# Designing a minibinder for a putative single-stranded DNA binding protein

The target is a putative single-stranded DNA binding protein from Caulacanthus. Its binding site spans several strands and neighboring loops, with a mix of hydrophobic, polar and charged side chains.

Target sequence: MNVFIVTCKIISQPRLLRYKKKPLTTVIVLLYNNKTDKPLYHVTASARGKLGAELFHLYKQGDLVIVEGTIEIKKEKIYLNSSYPKNVKTINLKIITIHPTHHILEFKT

Starting binder, 66 residues with three helices: DDESIRLFLENSQDIFDQLEQWVEENEDNSSMEDFIQVAMSVLESYGIDAEAVLSLIVIEARFFYQ

All structures and effects here come from computation, and none from experiment. Each mutant is made from and compared with the current lead, the best design so far, which is initially the starting binder.

## 1. Q37V

Binder Q37, in helix 2, hydrogen-bonds to target N81. Is binding preserved in the Q37V mutant?

Result: Yes, predicted binding is essentially preserved, and the lead is unchanged. Valine loses the bond and only grazes target L80, while binder F64 gains contact with target L17. The hydrogen bond appears dispensable.

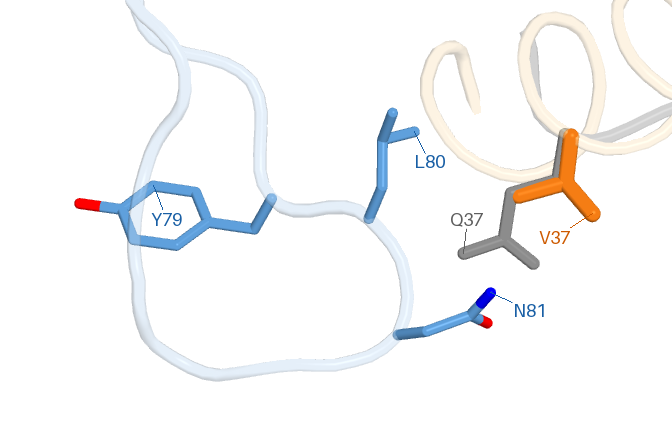
Q37V near target Y79, L80 and N81, with the old side chain gray, the new one orange and target residues blue. In every panel, a dashed line is a polar contact in that particular model; the text counts only contacts that most of the models share.

## 2. E33D

Binder E33, in helix 2, rests against target Y79. What does E33D do to affinity?

Result: Nothing meaningful; computed affinity holds steady, and the swap is not kept. The shorter acid meets target I78 and Y79 and hydrogen-bonds to the latter's backbone, without evident benefit.

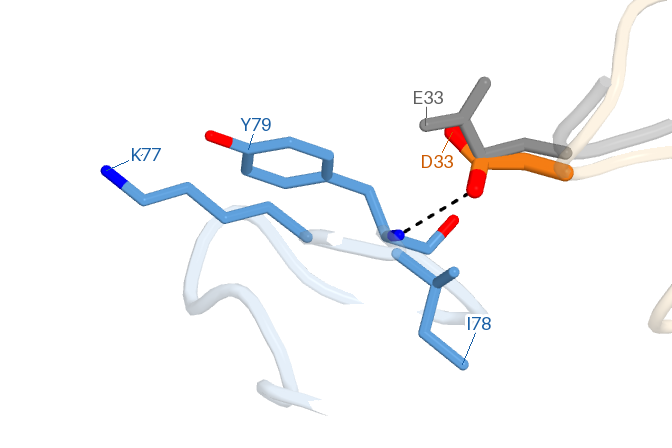
E33D beside target K77, I78 and Y79.

## 3. F16D + F64V

Binder F16, in helix 1, lies against target R15, and binder F64, in helix 3, against target Y19. Is F16D + F64V expected to keep, gain or lose binding?

Result: It is expected to lose binding heavily and is dropped. The binder cannot be placed reliably, so its new contacts are unknown. Losing aromatic surface may be responsible, but neither swap can be blamed alone.

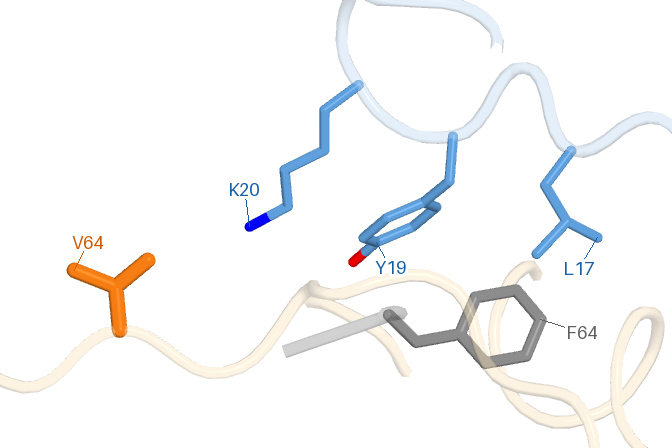
F64V laid onto the earlier design's pose, with target L17, Y19 and K20.

## 4. I5M

Binder I5, in helix 1, contacts target H42. Does I5M strengthen or weaken the complex?

Result: It strengthens the modelled complex, and this mutant becomes the current lead. Methionine still meets target H42, while binder Q13 gains contact with target Q13, and binder E27 with target K20. The flexible, unbranched side chain may let the helix settle more comfortably.

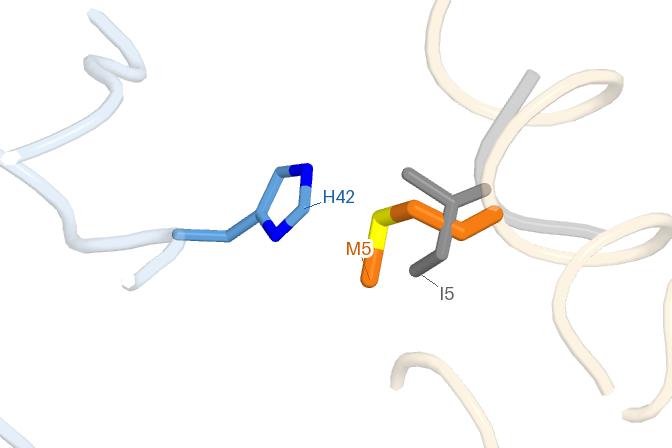
I5M beside target H42.

## 5. L54I

Binder L54, in helix 3, sits against target K86 and V88. Is binding preserved with L54I?

Result: Yes, it is predicted to be essentially preserved, and the lead stands. Isoleucine retains only target V88, and binder E27 loses target Y19 and K20, suggesting that the lost contacts matter little.

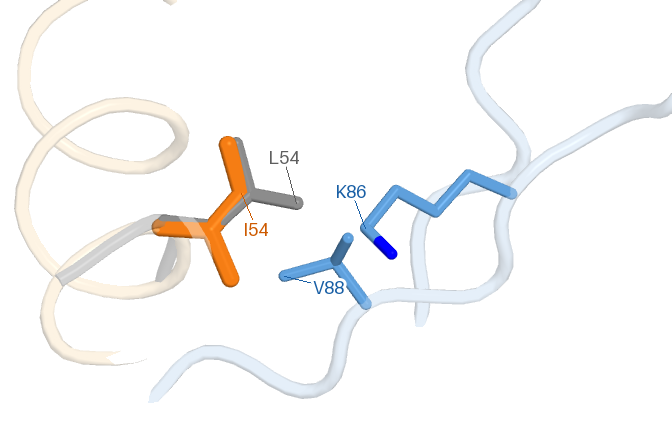
L54I with target K86 and V88.

## 6. S55I

Binder S55, in helix 3, lightly brushes target V88, K89 and T90. What does S55I do to affinity?

Result: It sharply lowers predicted affinity and is discarded. Isoleucine brushes the same residues, but binder E60 loses its hydrogen bond to target T26, and binder E27 leaves target K20. A bulky, branched side chain may disturb how the helix sits.

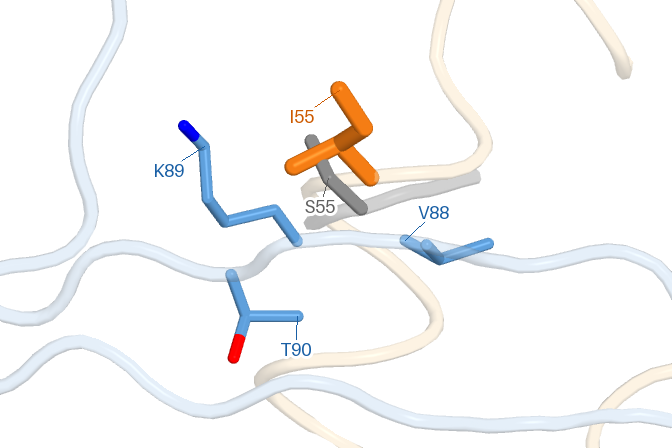
S55I near target V88, K89 and T90.

## 7. E51L + E60L

In helix 3, binder E51 forms a salt bridge with target K86, while binder E60 forms one with target R15 and hydrogen-bonds to target T26. Should E51L + E60L keep, gain or lose binding?

Result: A large loss is predicted, with no dependable binding arrangement, so the pair is dropped. Removing two acids that face basic residues is a plausible cause, though their shares cannot be separated.

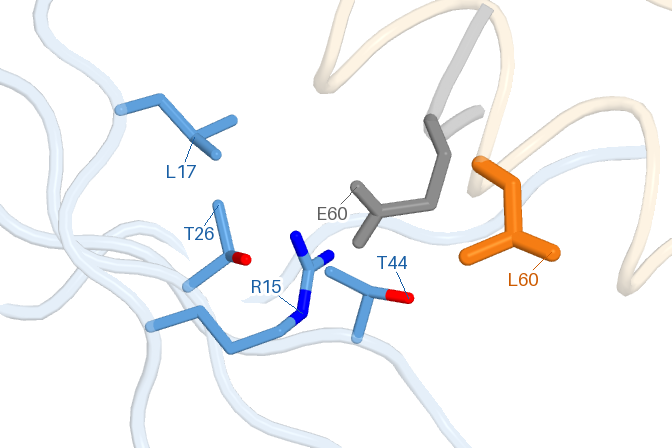
E60L laid onto the earlier design's pose, with target R15, L17, T26 and T44.

## 8. E33M

Binder E33 still leans on target Y79. Does E33M strengthen or weaken the complex?

Result: It weakens the modelled complex and is not kept. Methionine reaches target I78 and Y79, but binder I36 loses target L80 and binder V58 loses target E76. Since aspartate is tolerated, this position may prefer a polar side chain.

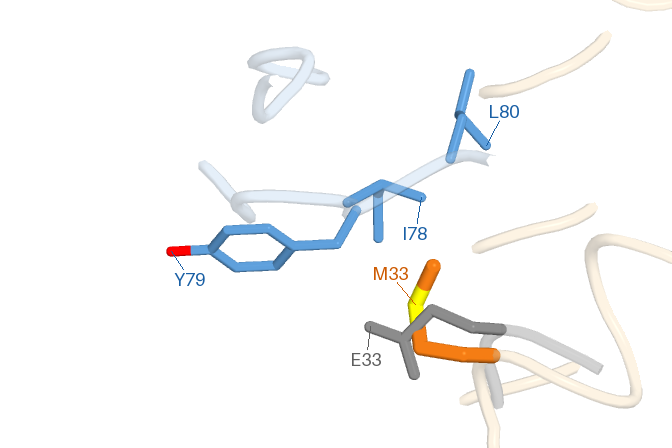
E33M with target I78, Y79 and L80.

## 9. M40A + E60Q

Binder M40, in helix 2, only skims target L80 in the current lead, while binder E60 pairs with target R15 and hydrogen-bonds to target T26. Is binding preserved with M40A + E60Q?

Result: Predicted binding is preserved and improved, and both swaps join I5M in the lead. The alanine skims target L80, and the glutamine lightly touches target L17 and T26. Target R15 gains a hydrogen bond from binder Q13 and a salt bridge from binder D17. Closer engagement by helix 1 may explain the gain, but neither swap is tested alone.

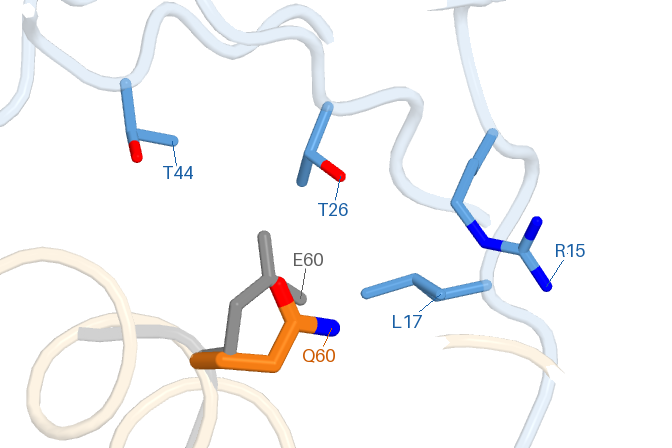
E60Q among target R15, L17, T26 and T44.

## 10. R62Q

Binder R62, in helix 3, forms a salt bridge with target E76, hydrogen-bonds to target T90 and lies against the similarly charged target K74. What does R62Q do to affinity?

Result: It raises computed affinity and is carried forward. Glutamine contacts all three residues and hydrogen-bonds to target E76 and T90, while binder Q66 adds a bond to target E76. The neutral amide probably relieves charge repulsion while keeping polar contacts.

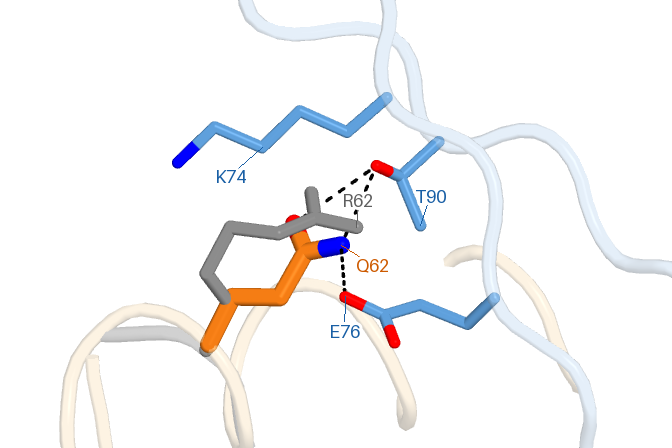
R62Q with target K74, E76 and T90.

## 11. F8D + E27N

Binder F8, in helix 1, rests on target I28, and binder E27, in a loop, grazes target Y19 and K20. Would you expect F8D + E27N to keep, gain or lose binding?

Result: It is predicted to lose much of its binding and is set aside. No trustworthy placement emerges. Putting a charge against hydrophobic target I28 seems the likelier cause, although the swaps are not separated.

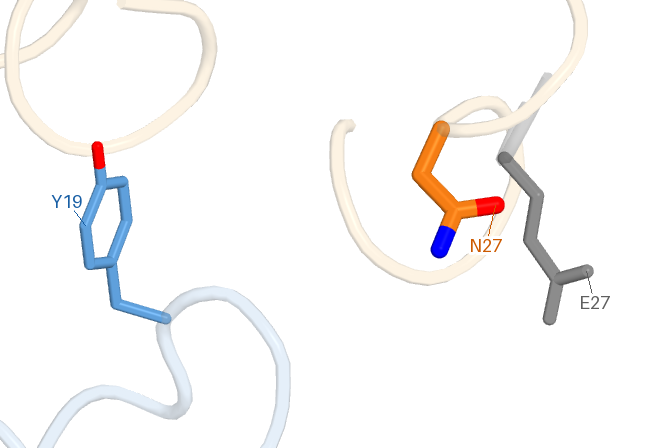
E27N near target Y19.

## 12. F16E + D17W

In helix 1, binder F16 contacts target R15 and I28, and binder D17 forms a salt bridge with that arginine. Does F16E + D17W strengthen or weaken the complex?

Result: It greatly weakens the modelled complex and is dropped. Glutamate makes its own salt bridge to target R15, which tryptophan hardly reaches and binder Q13 no longer hydrogen-bonds to. Among other shifts, binder L56 moves from target V43 to I28. The new bridge apparently cannot replace the ring and acid together.

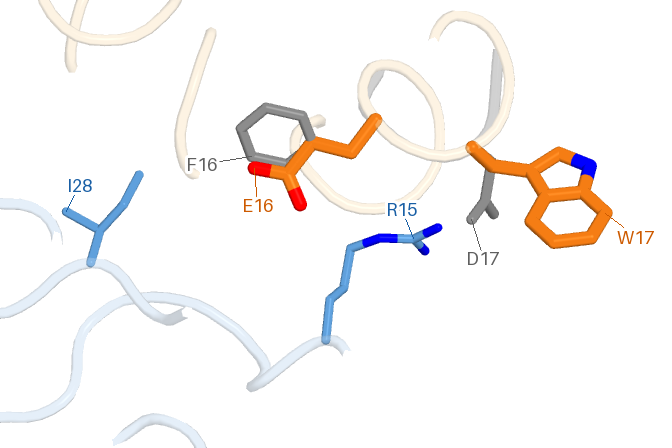
F16E + D17W with target R15 and I28.

## 13. S55P

Binder S55 has only glancing contact with target V88, K89 and T90. Is binding preserved with S55P?

Result: Yes, computed binding is essentially preserved, and the lead keeps serine. Proline nestles against target V88. Its compact ring may fit where the larger isoleucine does not.

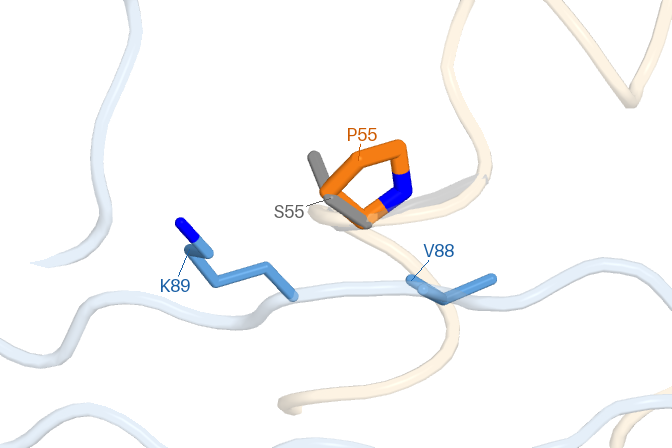
S55P beside target V88 and K89.

## 14. E33N + F63P

Binder E33 now has no consistent target contact, while binder F63, in helix 3, touches target L17, L24, T26, T44 and N92. What does E33N + F63P do to affinity?

Result: It lowers predicted affinity steeply, and neither swap is kept. Asparagine meets target Y79 and hydrogen-bonds to its backbone, but proline only grazes target L24, and binder Q62 loses packing against target K74 and E76. Losing the aromatic ring, perhaps with helix distortion, probably dominates, though the pair cannot prove it.

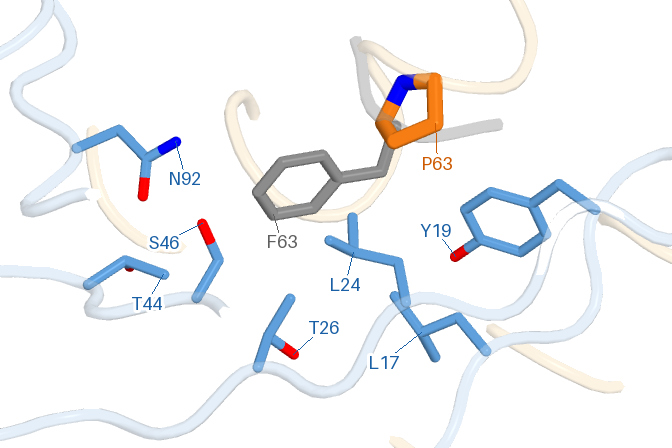
F63P among target L17, Y19, L24, T26, T44, S46 and N92.

## 15. Q13N

Binder Q13, in helix 1, lies against target Q13 and hydrogen-bonds to its backbone and to target R15. Is Q13N expected to keep, gain or lose binding?

Result: It is expected to keep binding, leaving the lead unchanged. Asparagine hydrogen-bonds to both target residues, so the shorter amide seems able to do the same job.

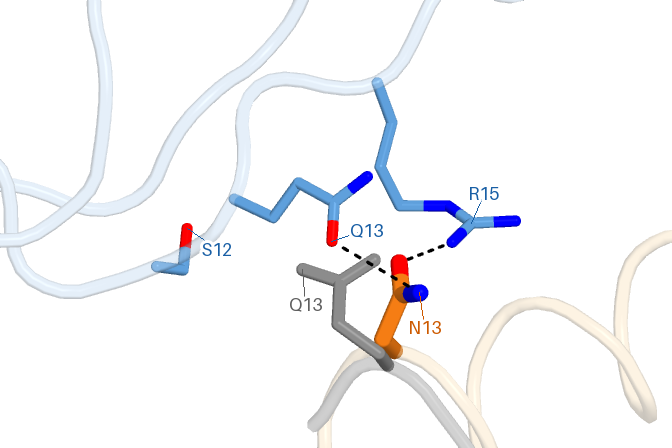
Binder Q13N with target S12, Q13 and R15.

## 16. E27M

From its loop, binder E27 just reaches target Y19 and K20. Does E27M strengthen or weaken the complex?

Result: It is predicted to do neither and is not adopted. Methionine merely brushes target Y19, consistent with a peripheral position that contributes little.

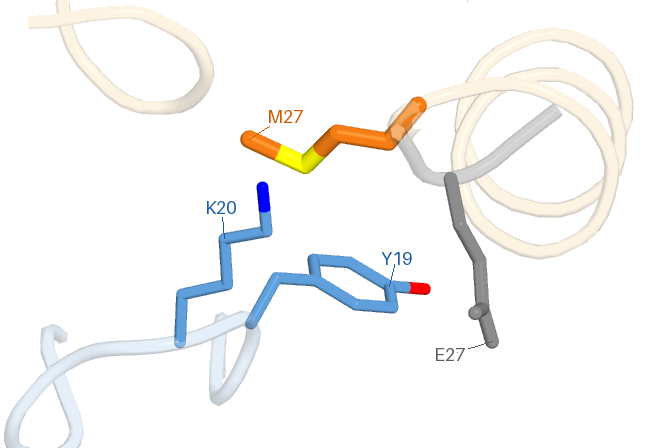
E27M near target Y19 and K20.

## 17. M32R

Binder M32, in helix 2, lies against target E76. Is binding preserved with M32R?

Result: No, predicted binding is reduced, so methionine stays. Arginine forms a salt bridge with target E76, but that residue loses its contact with binder V58 and its hydrogen bond to binder Q66. Binder Q62 also loses target K74. The new charge pair may cost more in neighboring contacts than it returns.

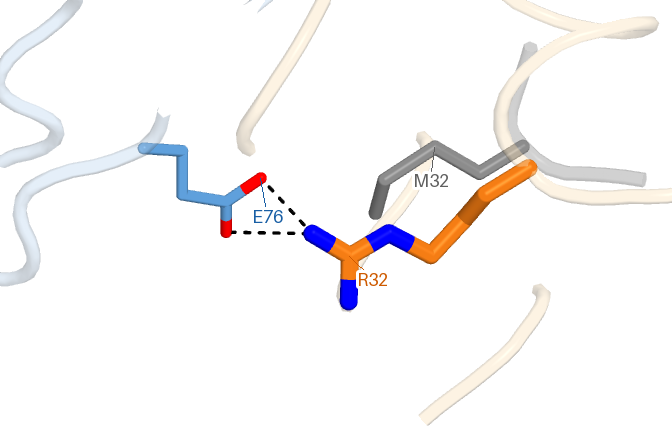
M32R beside target E76.

## 18. E51I

Binder E51 rests against target K86 and forms a salt bridge with it. What does E51I do to affinity?

Result: Computed affinity holds steady, and the lead stands. Isoleucine still contacts target K86, so the bridge appears optional. This hints that E60L matters more in mutant 7, although both the swap at 51 and the lead differ there.

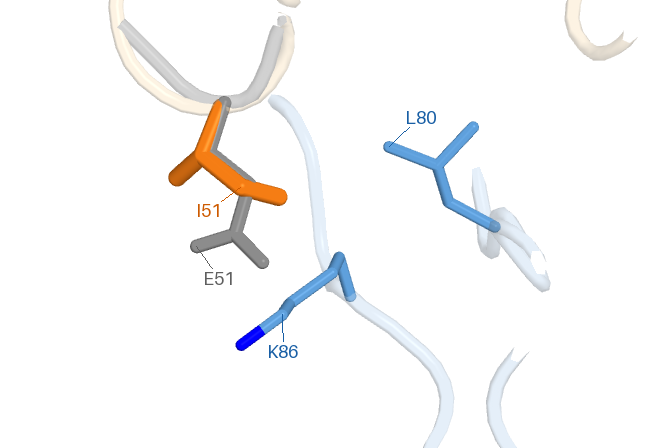
E51I with target L80 and K86.

## 19. E33I

Binder E33 has no stable partner on the target in the current lead. Should E33I keep, gain or lose binding?

Result: A severe loss is predicted, and the swap is rejected. The binder has no reliable placement, and contacts do not explain why. As with methionine, a hydrophobic residue may suit this part of helix 2 poorly.

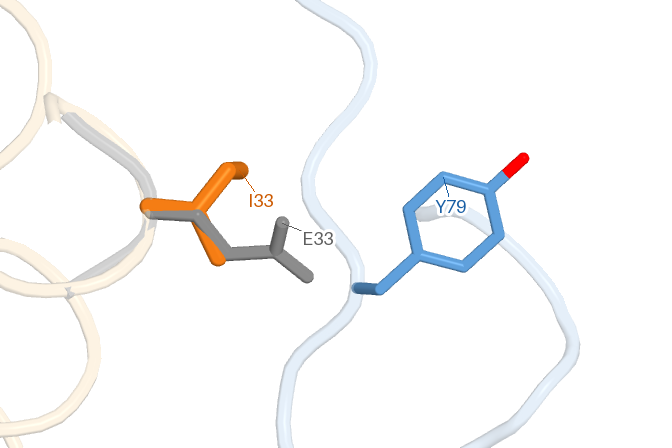
E33I laid onto the earlier design's pose, with target Y79.

## The resulting design and what the target favors

The best design carries I5M + M40A + E60Q + R62Q. It is predicted to bind far better than the starting binder, with a confidently modelled interface.

Final sequence: DDESMRLFLENSQDIFDQLEQWVEENEDNSSMEDFIQVAASVLESYGIDAEAVLSLIVIQAQFFYQ

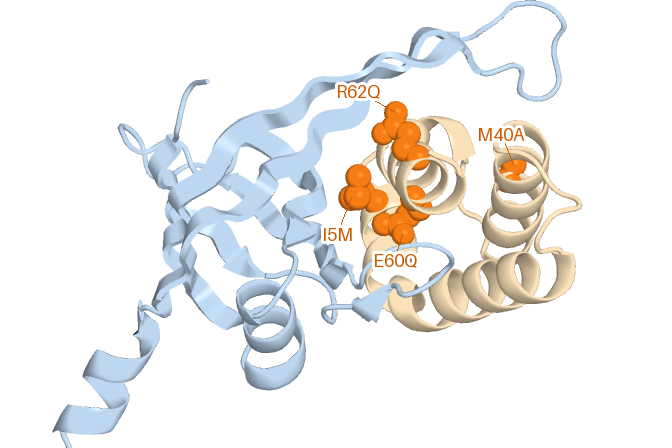
The whole final complex, with the target pale blue, the binder pale orange and side chains that differ from the start as orange spheres.

The predictions favor hydrophobic contact across the target's strands. In helix 1, binder M5 meets target H42, while binder F8, L9 and F16 gather around target I28. In helix 2, binder M32 and I36 meet target E76 and I78, respectively. In helix 3, binder V58 and I59 lie around target T90, binder F63 covers the patch around target L24 and T26, and binder F64 meets target L17 and Y19. The phenylalanines look worth keeping, although each is replaced only alongside another swap.

Near the target's charges, the predictions favor polar groups suited to the whole neighborhood. Target R15 is served by an amide at binder position 13 and acids at 17 and 20. Beside the opposite charges of target K74 and E76, glutamine is preferred to arginine at binder position 62. Binder A40 and Q60 are favored as a pair, while positions 27, 37, 51 and 54 tolerate the single swaps tried.

The predictions disfavor hydrophobic residues at binder position 33, a bulky branched residue at 55, and a new salt bridge that comes at the expense of surrounding contacts, as with arginine at 32.